User: The target is large ribosomal subunit protein eL31 from Euryarchaeota.

Target sequence: MVEEENIYIIPLRKTVLKIPKWERSKAAMKEIRRFIARHNHTEEDKVFLSRSINQKIWEKGAERPPSAIRVRTIRSEDGEVDAELVAD

Starting nanobody, numbered sequentially along the chain: EVQLVESGGGLVQAGGSLRLSCAASGFTISNAVLTWYRQAPGKEREWVAAILDDGRTDYADSVKGRFTISRDNSKNTVYLQMNSLKPEDTAVYYCNVFKSFGSRYPYDYWGQGTQVTVSS

This is the structural model for those sequences.
Amino acid sequence: MVEEENIYIIPLRKTVLKIPKWERSKAAMKEIRRFIARHNHTEEDKVFLSRSINQKIWEKGAERPPSAIRVRTIRSEDGEVDAELVAD
Amino acid sequence: EVQLVESGGGLVQAGGSLRLSCAASGFTISNAVLTWYRQAPGKEREWVAAILDDGRTDYADSVKGRFTISRDNSKNTVYLQMNSLKPEDTAVYYCNVFKSFGSRYPYDYWGQGTQVTVSS
Repeated sequence: MVEEENIYIIPLRKTVLKIPKWERSKAAMKEIRRFIARHNHTEEDKVFLSRSINQKIWEKGAERPPSAIRVRTIRSEDGEVDAELVAD
Repeated sequence: EVQLVESGGGLVQAGGSLRLSCAASGFTISNAVLTWYRQAPGKEREWVAAILDDGRTDYADSVKGRFTISRDNSKNTVYLQMNSLKPEDTAVYYCNVFKSFGSRYPYDYWGQGTQVTVSS
């Protein structure tokens, strides 16, 4: 069994600044999934985001996600990717 | 079928209270972020309150101390207790259920809204 582990710093600021502020935390979550799928050459529906990522993005409500987030990914041979928050 | 149904709106005098409910059917609200938004006529929709899956809450500055969001996962329902209501709280209130963690099948569902009118 082969698993590939990576750590990413995912920039969120440019993506969310184009979005009405009341949707920014949702847009951040969508960008995280998209980023991970793209960088692992897999589809978004194969990406599993952890609760810890959600808690970090929504920590200050719907309008103020962090400007970037650090995550650890583990990619399996079938293209599934599990992602967890890396504490700063 | 998936439904979110808001209820509990109405007409109330300034200083009064209302409790909004949002009942979900066709899906569960556990592991989701639950939010209330509002939109007054001619204005942009604005965020009011959020409650996370672990129970943490946050509020817009304009409602902090007056409104309380809560959830009851066993009834698949989110609530907004609104106290010390002001005319500027007059709006259509919407609930939103959003999930993009703990599953590969994210969802983002909205209710149709309930009217709250606060008279002076």

All structures and binding outcomes here are computed, not measured.

Does D108F make the binder stick better? Its CDR3 Asp108 forms salt bridges with target Lys26 and Lys30.

Model: No, predicted binding is worse. Phe108 only grazes target Lys30, and binder Tyr37 and Arg45 lose their hold on target Trp22. New hydrogen bonds form elsewhere, but they apparently cannot replace an acid beside two lysines. The starting design remains the running best.

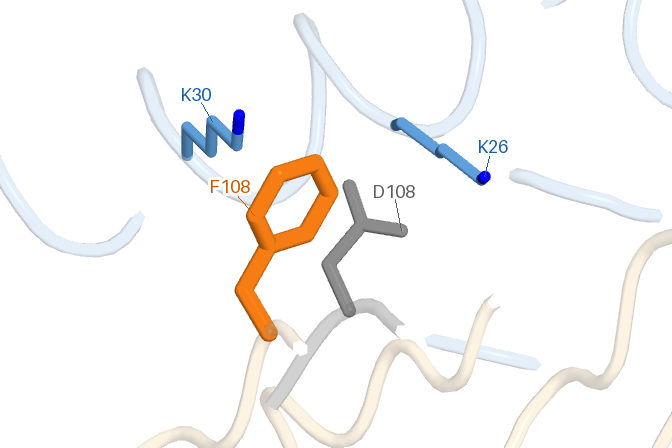
D108F beside target Lys26 and Lys30, with the old side chain gray, the new one orange and target residues blue. Throughout, dashed lines are the polar contacts of just the one model drawn; the text follows the consensus of the predictions, so the two can differ.

User: Can I order R56W with D108T without losing binding? Arg56 in CDR2 brushes target Gln55, and Asp108 pairs with the two lysines.

Model: No, predicted binding drops sharply. Trp56 rests against target Glu59, but Thr108 has no lasting contact, and binder Phe98 leaves target Trp58. The lost salt bridges are again a plausible cause, though the two edits cannot be separated.

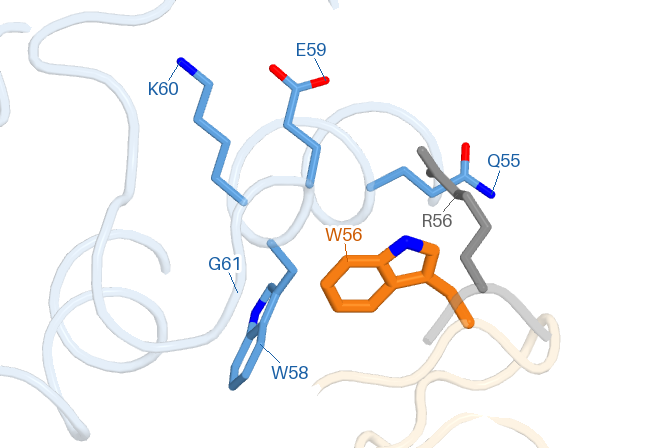
R56W with target Gln55, Trp58, Glu59, Lys60 and Gly61.

User: I'm thinking about L52R with D54S in CDR2. Leu52 lies against target Gln55 and Trp58, and Asp54 hydrogen-bonds to that glutamine. Worth it?

Model: Probably not; binding is predicted to fall. Arg52 stays against target Trp58 and hydrogen-bonds to its backbone, while Ser54 makes no stable contact. Neither position now holds target Gln55, which may explain the decline.

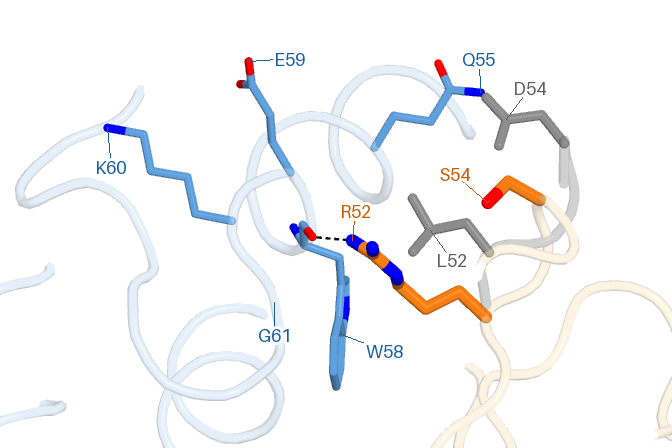
L52R and D54S near target Gln55, Trp58 and Glu59.

User: Can F98L with R104Q be regarded as beneficial? In CDR3, Phe98 touches target Lys26, Met29, Lys30 and Trp58. Arg104 meets target Asp45 and Lys46 and forms a salt bridge with Glu80.

Model: No, the pair is predicted to be highly detrimental. Leu98 reaches only target Lys26, and Gln104 has no steady partner. Leucine probably underfills the ring's space while glutamine gives up a charge pair, and either could dominate.

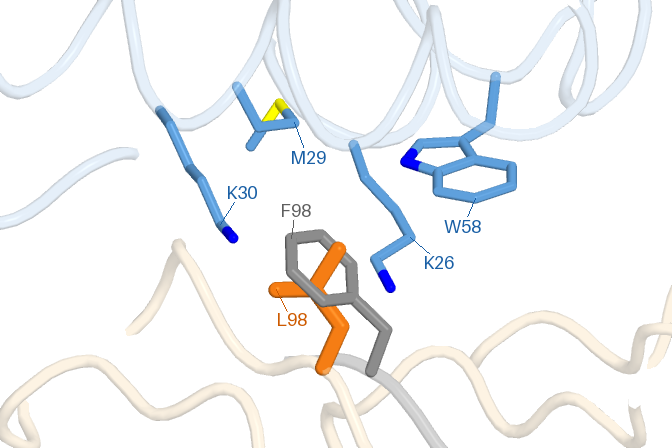
F98L among target Lys26, Met29, Lys30 and Trp58.

User: Is D58R with D108W expected to increase affinity? Asp58 in CDR2 hydrogen-bonds to the backbone of target Gly61, and Asp108 bridges target Lys26 and Lys30.

Model: No; a decrease is expected. Arg58 touches target Glu59 and Gly61 and bonds to the Glu59 backbone. Trp108 leans on target Lys26 but cannot form salt bridges. Every replacement of Asp108 so far accompanies a loss, suggesting that its charge matters, although Arg58 may also contribute.

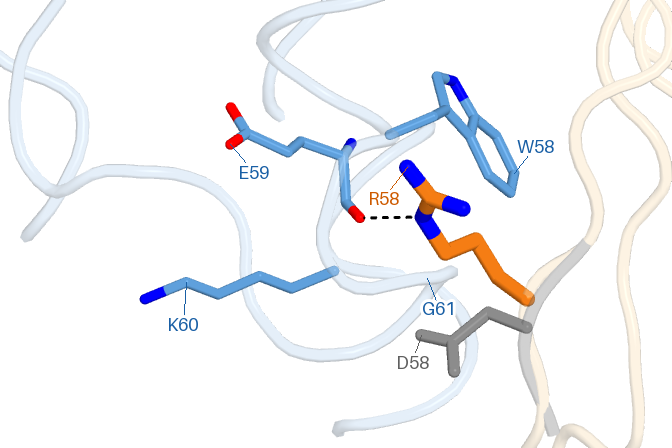
D58R alongside target Trp58, Glu59, Lys60 and Gly61.

User: Would D53K with F98I give a stronger or weaker binder? Asp53 in CDR2 forms a salt bridge with target Arg51, and Phe98 sits among target Lys26, Met29, Lys30 and Trp58.

Model: Much weaker, by prediction. This candidate cannot be placed reliably on the target, so its contacts are unknown. A lysine facing an arginine and the loss of a well-packed ring are both plausible liabilities.

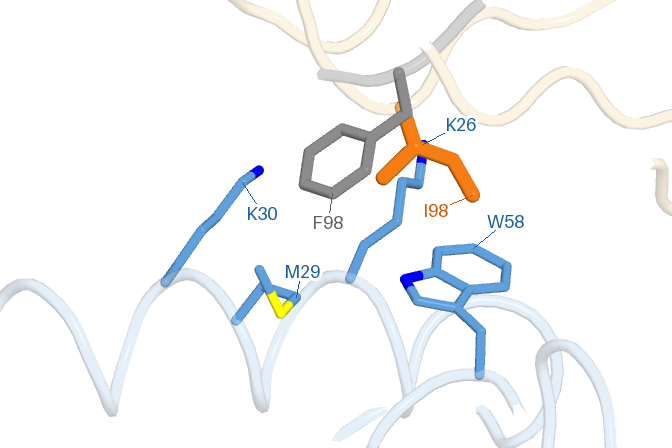
F98I laid onto the earlier design's pose, with target Lys26, Met29, Lys30 and Trp58.

User: Does L52N alone make the binder stick better? Leu52 contacts target Gln55 and Trp58.

Model: No, predicted binding stays roughly where it was. Asn52 trades those contacts for a hydrogen bond to target Asn54, and other contacts shift around the interface. The gains and losses seem to balance, and the starting design is still the running best.

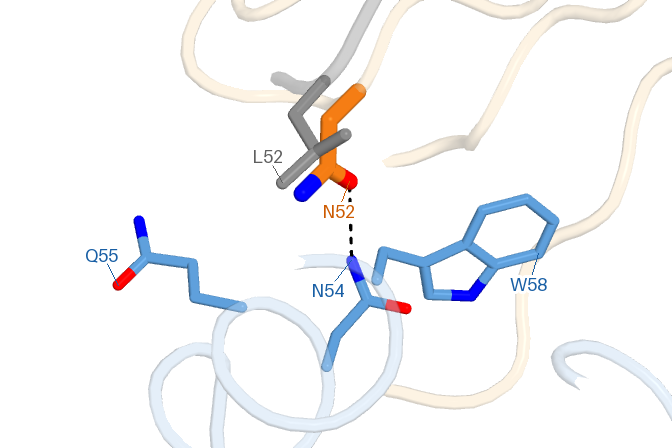
L52N with target Asn54, Gln55 and Trp58.

User: Can I order D58N without worrying about binding? Asp58 has that hydrogen bond to the backbone of target Gly61.

Model: Yes, binding is predicted to improve. Asn58 gives up the bond and settles against target Lys60 and Gly61. Elsewhere, binder Asn96 gains a hydrogen bond to target Lys26, and Arg104 reaches target Phe48. A neutral amide may suit this stretch better than an acid because target Glu59 and Glu63 flank it. This candidate becomes the running best.

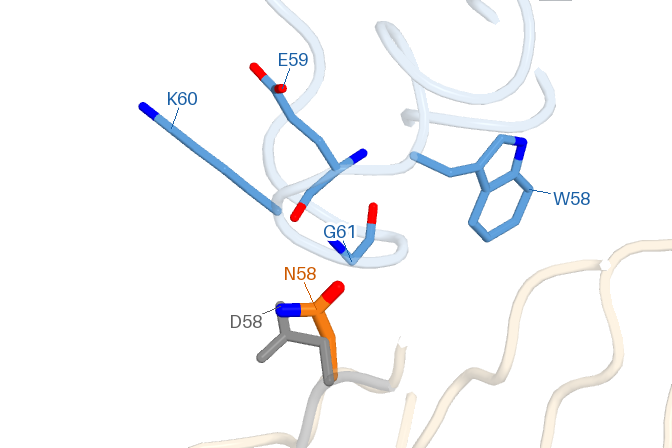
D58N alongside target Trp58, Glu59, Lys60 and Gly61.

User: Is T35F worth trying? Thr35 in CDR1 sits against target Trp58.

Model: Probably not; a large fall in binding is predicted. Phe35 still touches target Trp58, so the contacts do not explain it. The ring may simply be too bulky for this position.

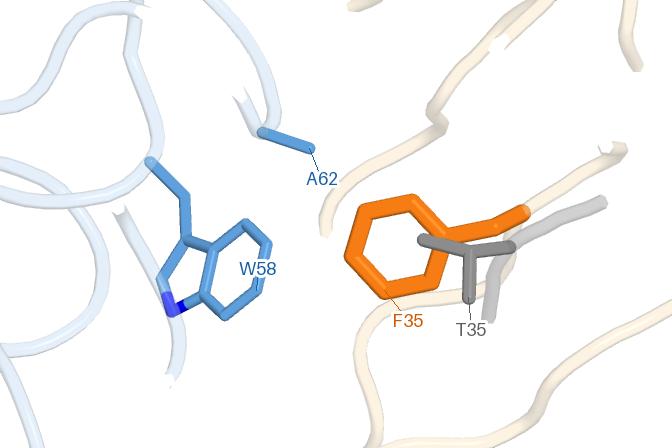
T35F near target Trp58 and Ala62.

User: Can N58G with F101I be considered beneficial? Asn58 touches target Lys60 and Gly61, while Phe101 in CDR3 covers target Leu49, Ser50, Arg51 and Asn54.

Model: No, it is detrimental in the prediction. Gly58 has no lasting contact, and Ile101 loses target Leu49 while keeping the others. Both edits reduce packing, so both may share in the loss.

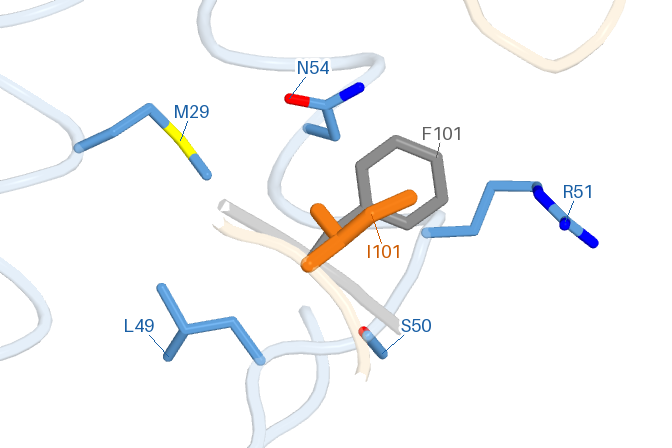
F101I with target Met29, Leu49, Ser50, Arg51 and Asn54.

User: Is D54N with S103T expected to raise affinity? Binder Asp54 hydrogen-bonds to target Gln55, and the backbone of Ser103 in CDR3 bonds to target Arg33.

Model: Yes, an increase is expected. Binder Asn54 now rests against target Gln55, and Thr103 keeps the backbone bond. The contacts offer little explanation. Removing a charge may make burial easier, or threonine may steady the loop, but neither edit is tested alone. Both join D58N in the running best.

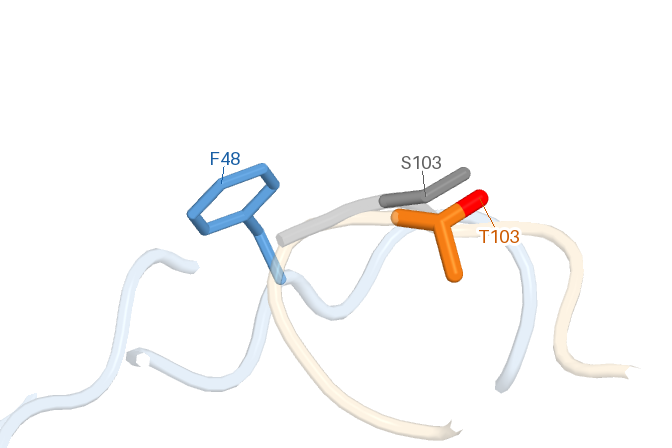
S103T beside target Phe48.

User: Would Y105W make a stronger or weaker binder? Tyr105 in CDR3 lies against target Asp45.

Model: Neither; predicted binding is comparable. Trp105 only skims target Asp45, and binder Glu44 and Arg45 lose contacts with target Trp22. The larger ring seems to find nothing extra to hold, so the running best keeps tyrosine.

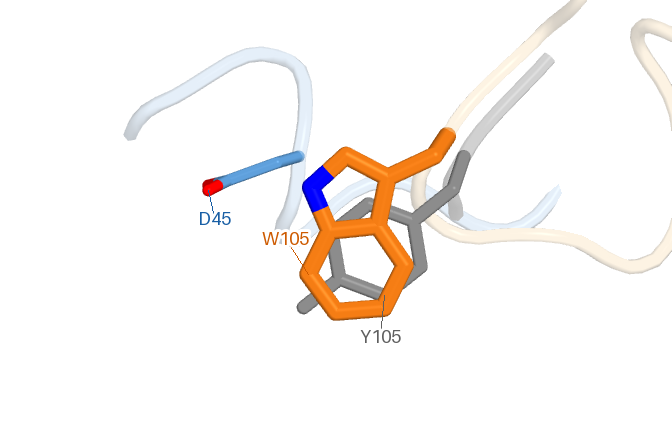
Y105W beside target Asp45.

User: Does D53R with R104Y improve sticking? Asp53 pairs with target Arg51. Arg104 pairs with target Glu80 and touches Asp45, Lys46 and Phe48.

Model: No, predicted binding is far worse, and no trustworthy bound arrangement emerges. Neither original salt bridge could survive these edits. As with D53K, a positive charge may repel target Arg51, but in both candidates a second edit clouds the cause.

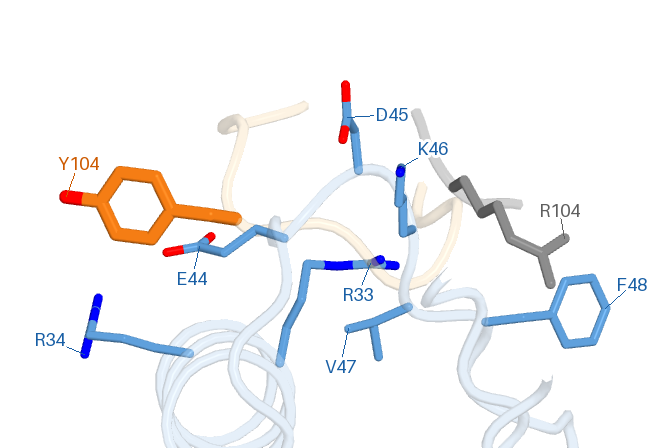
R104Y laid onto the earlier design's pose, near target residues including Arg33, Asp45, Lys46 and Phe48.

User: Can L34M be regarded as beneficial? Leu34 in CDR1 makes no consistent contact with the target.

Model: Yes, a benefit is predicted. Met34 has no consistent contact either. Binder Glu44 gains a hydrogen bond to target Trp22, Asp53 shifts its packing from target Arg51 to Gln55, and binder Asn31 loses a hydrogen bond to that arginine. The effect is probably indirect, perhaps through repacking inside the nanobody. L34M joins the running best.

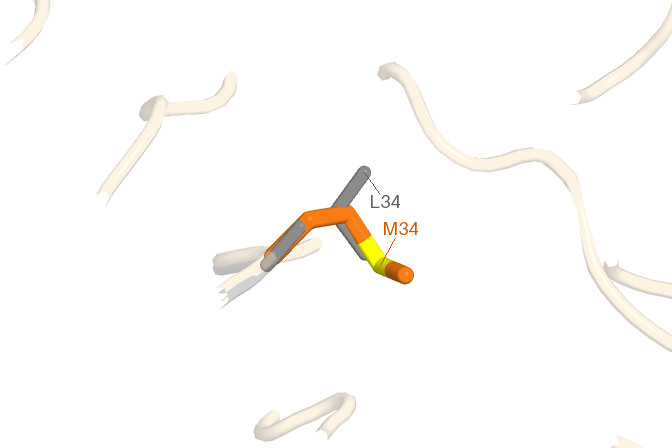
L34M, with no target residue close enough to be drawn.

User: What about V33F with N58D, is that worth it? Val33 in CDR1 touches target Trp58. Asn58 meets target Lys60 and Gly61 and now also bonds to the Glu59 backbone.

Model: Probably not; binding is predicted to fall steeply. Phe33 contacts target Trp58, but binder Thr35 no longer does, and Asp58 only brushes target Gly61 and Ala62. Restoring the acid reverses an earlier favorable edit, and the ring may add crowding. Their shares are unknown.

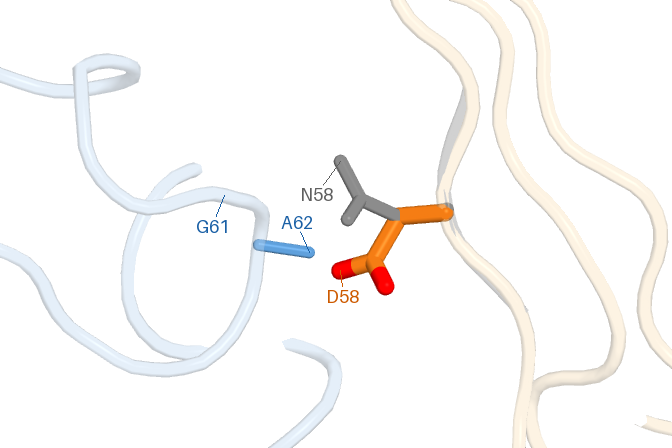
N58D near target Gly61 and Ala62, with the old binder laid onto the new pose.

User: Can T35F with R56K be called beneficial? Thr35 rests on target Trp58, and Arg56 now grazes target Glu59.

Model: No; a large decrease in affinity is expected. Phe35 touches target Lys26 and Trp58, and Lys56 remains marginal. Binder Asp53 loses its packing against target Gln55, as does Asn58 against target Lys60. Since T35F alone also fares far worse, the bulky ring is the likely cause.

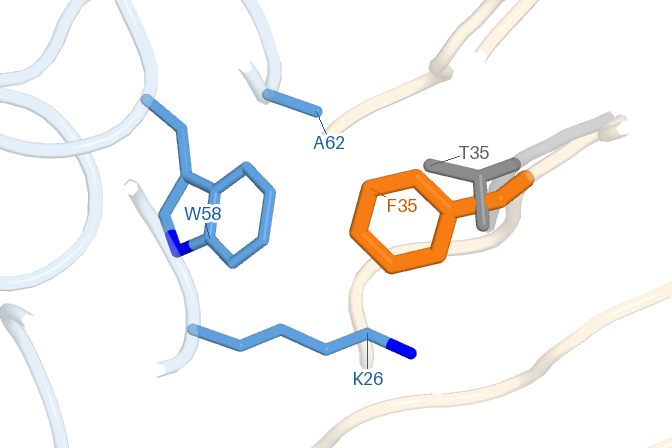
T35F with target Lys26, Trp58 and Ala62.

User: Which design is best overall, and what does this target want from a binder?

Model: The best carries L34M, D54N, D58N and S103T. It is predicted to bind far better than the start, with a confidently modelled interface.

Final sequence: EVQLVESGGGLVQAGGSLRLSCAASGFTISNAVMTWYRQAPGKEREWVAAILDNGRTNYADSVKGRFTISRDNSKNTVYLQMNSLKPEDTAVYYCNVFKSFGTRYPYDYWGQGTQVTVSS

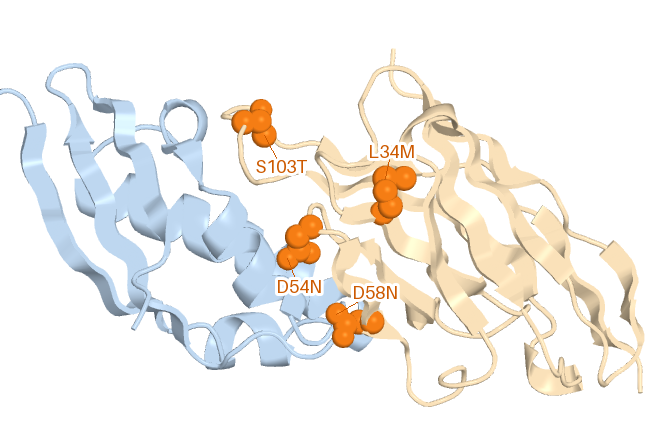
The final complex, with the target pale blue, the binder pale orange and side chains that differ from the start as orange spheres.

The predictions favor close packing around two target tryptophans. Target Trp22 meets framework residues Tyr37, Glu44, Arg45, Trp47 and Trp110. Target Trp58 meets binder Val33, Thr35, Ala50, Leu52 and Phe98. Compact side chains are favored at binder position 35 and possibly 33, while 52 also tolerates asparagine.

In CDR3, the predictions favor keeping Phe98 against target Lys26, Met29 and Trp58, Phe101 against target Leu49, Arg51 and Asn54, and Arg104 against target Asp45 and Phe48, although that evidence comes from paired edits. The loop's backbone also hydrogen-bonds to target Arg33 and Leu49.

Acids are favored where they have a positive partner: binder Asp108 with target Lys26 and, less certainly, Asp53 with target Arg51. Neutral asparagine is preferred at binder position 58, as are Asn54 and Thr103 together and methionine at 34, away from direct contact. The predictions argue against phenylalanine at 35 and against losing the acid at 108, and more tentatively against a positive charge at 53 or smaller side chains at 98 and 101.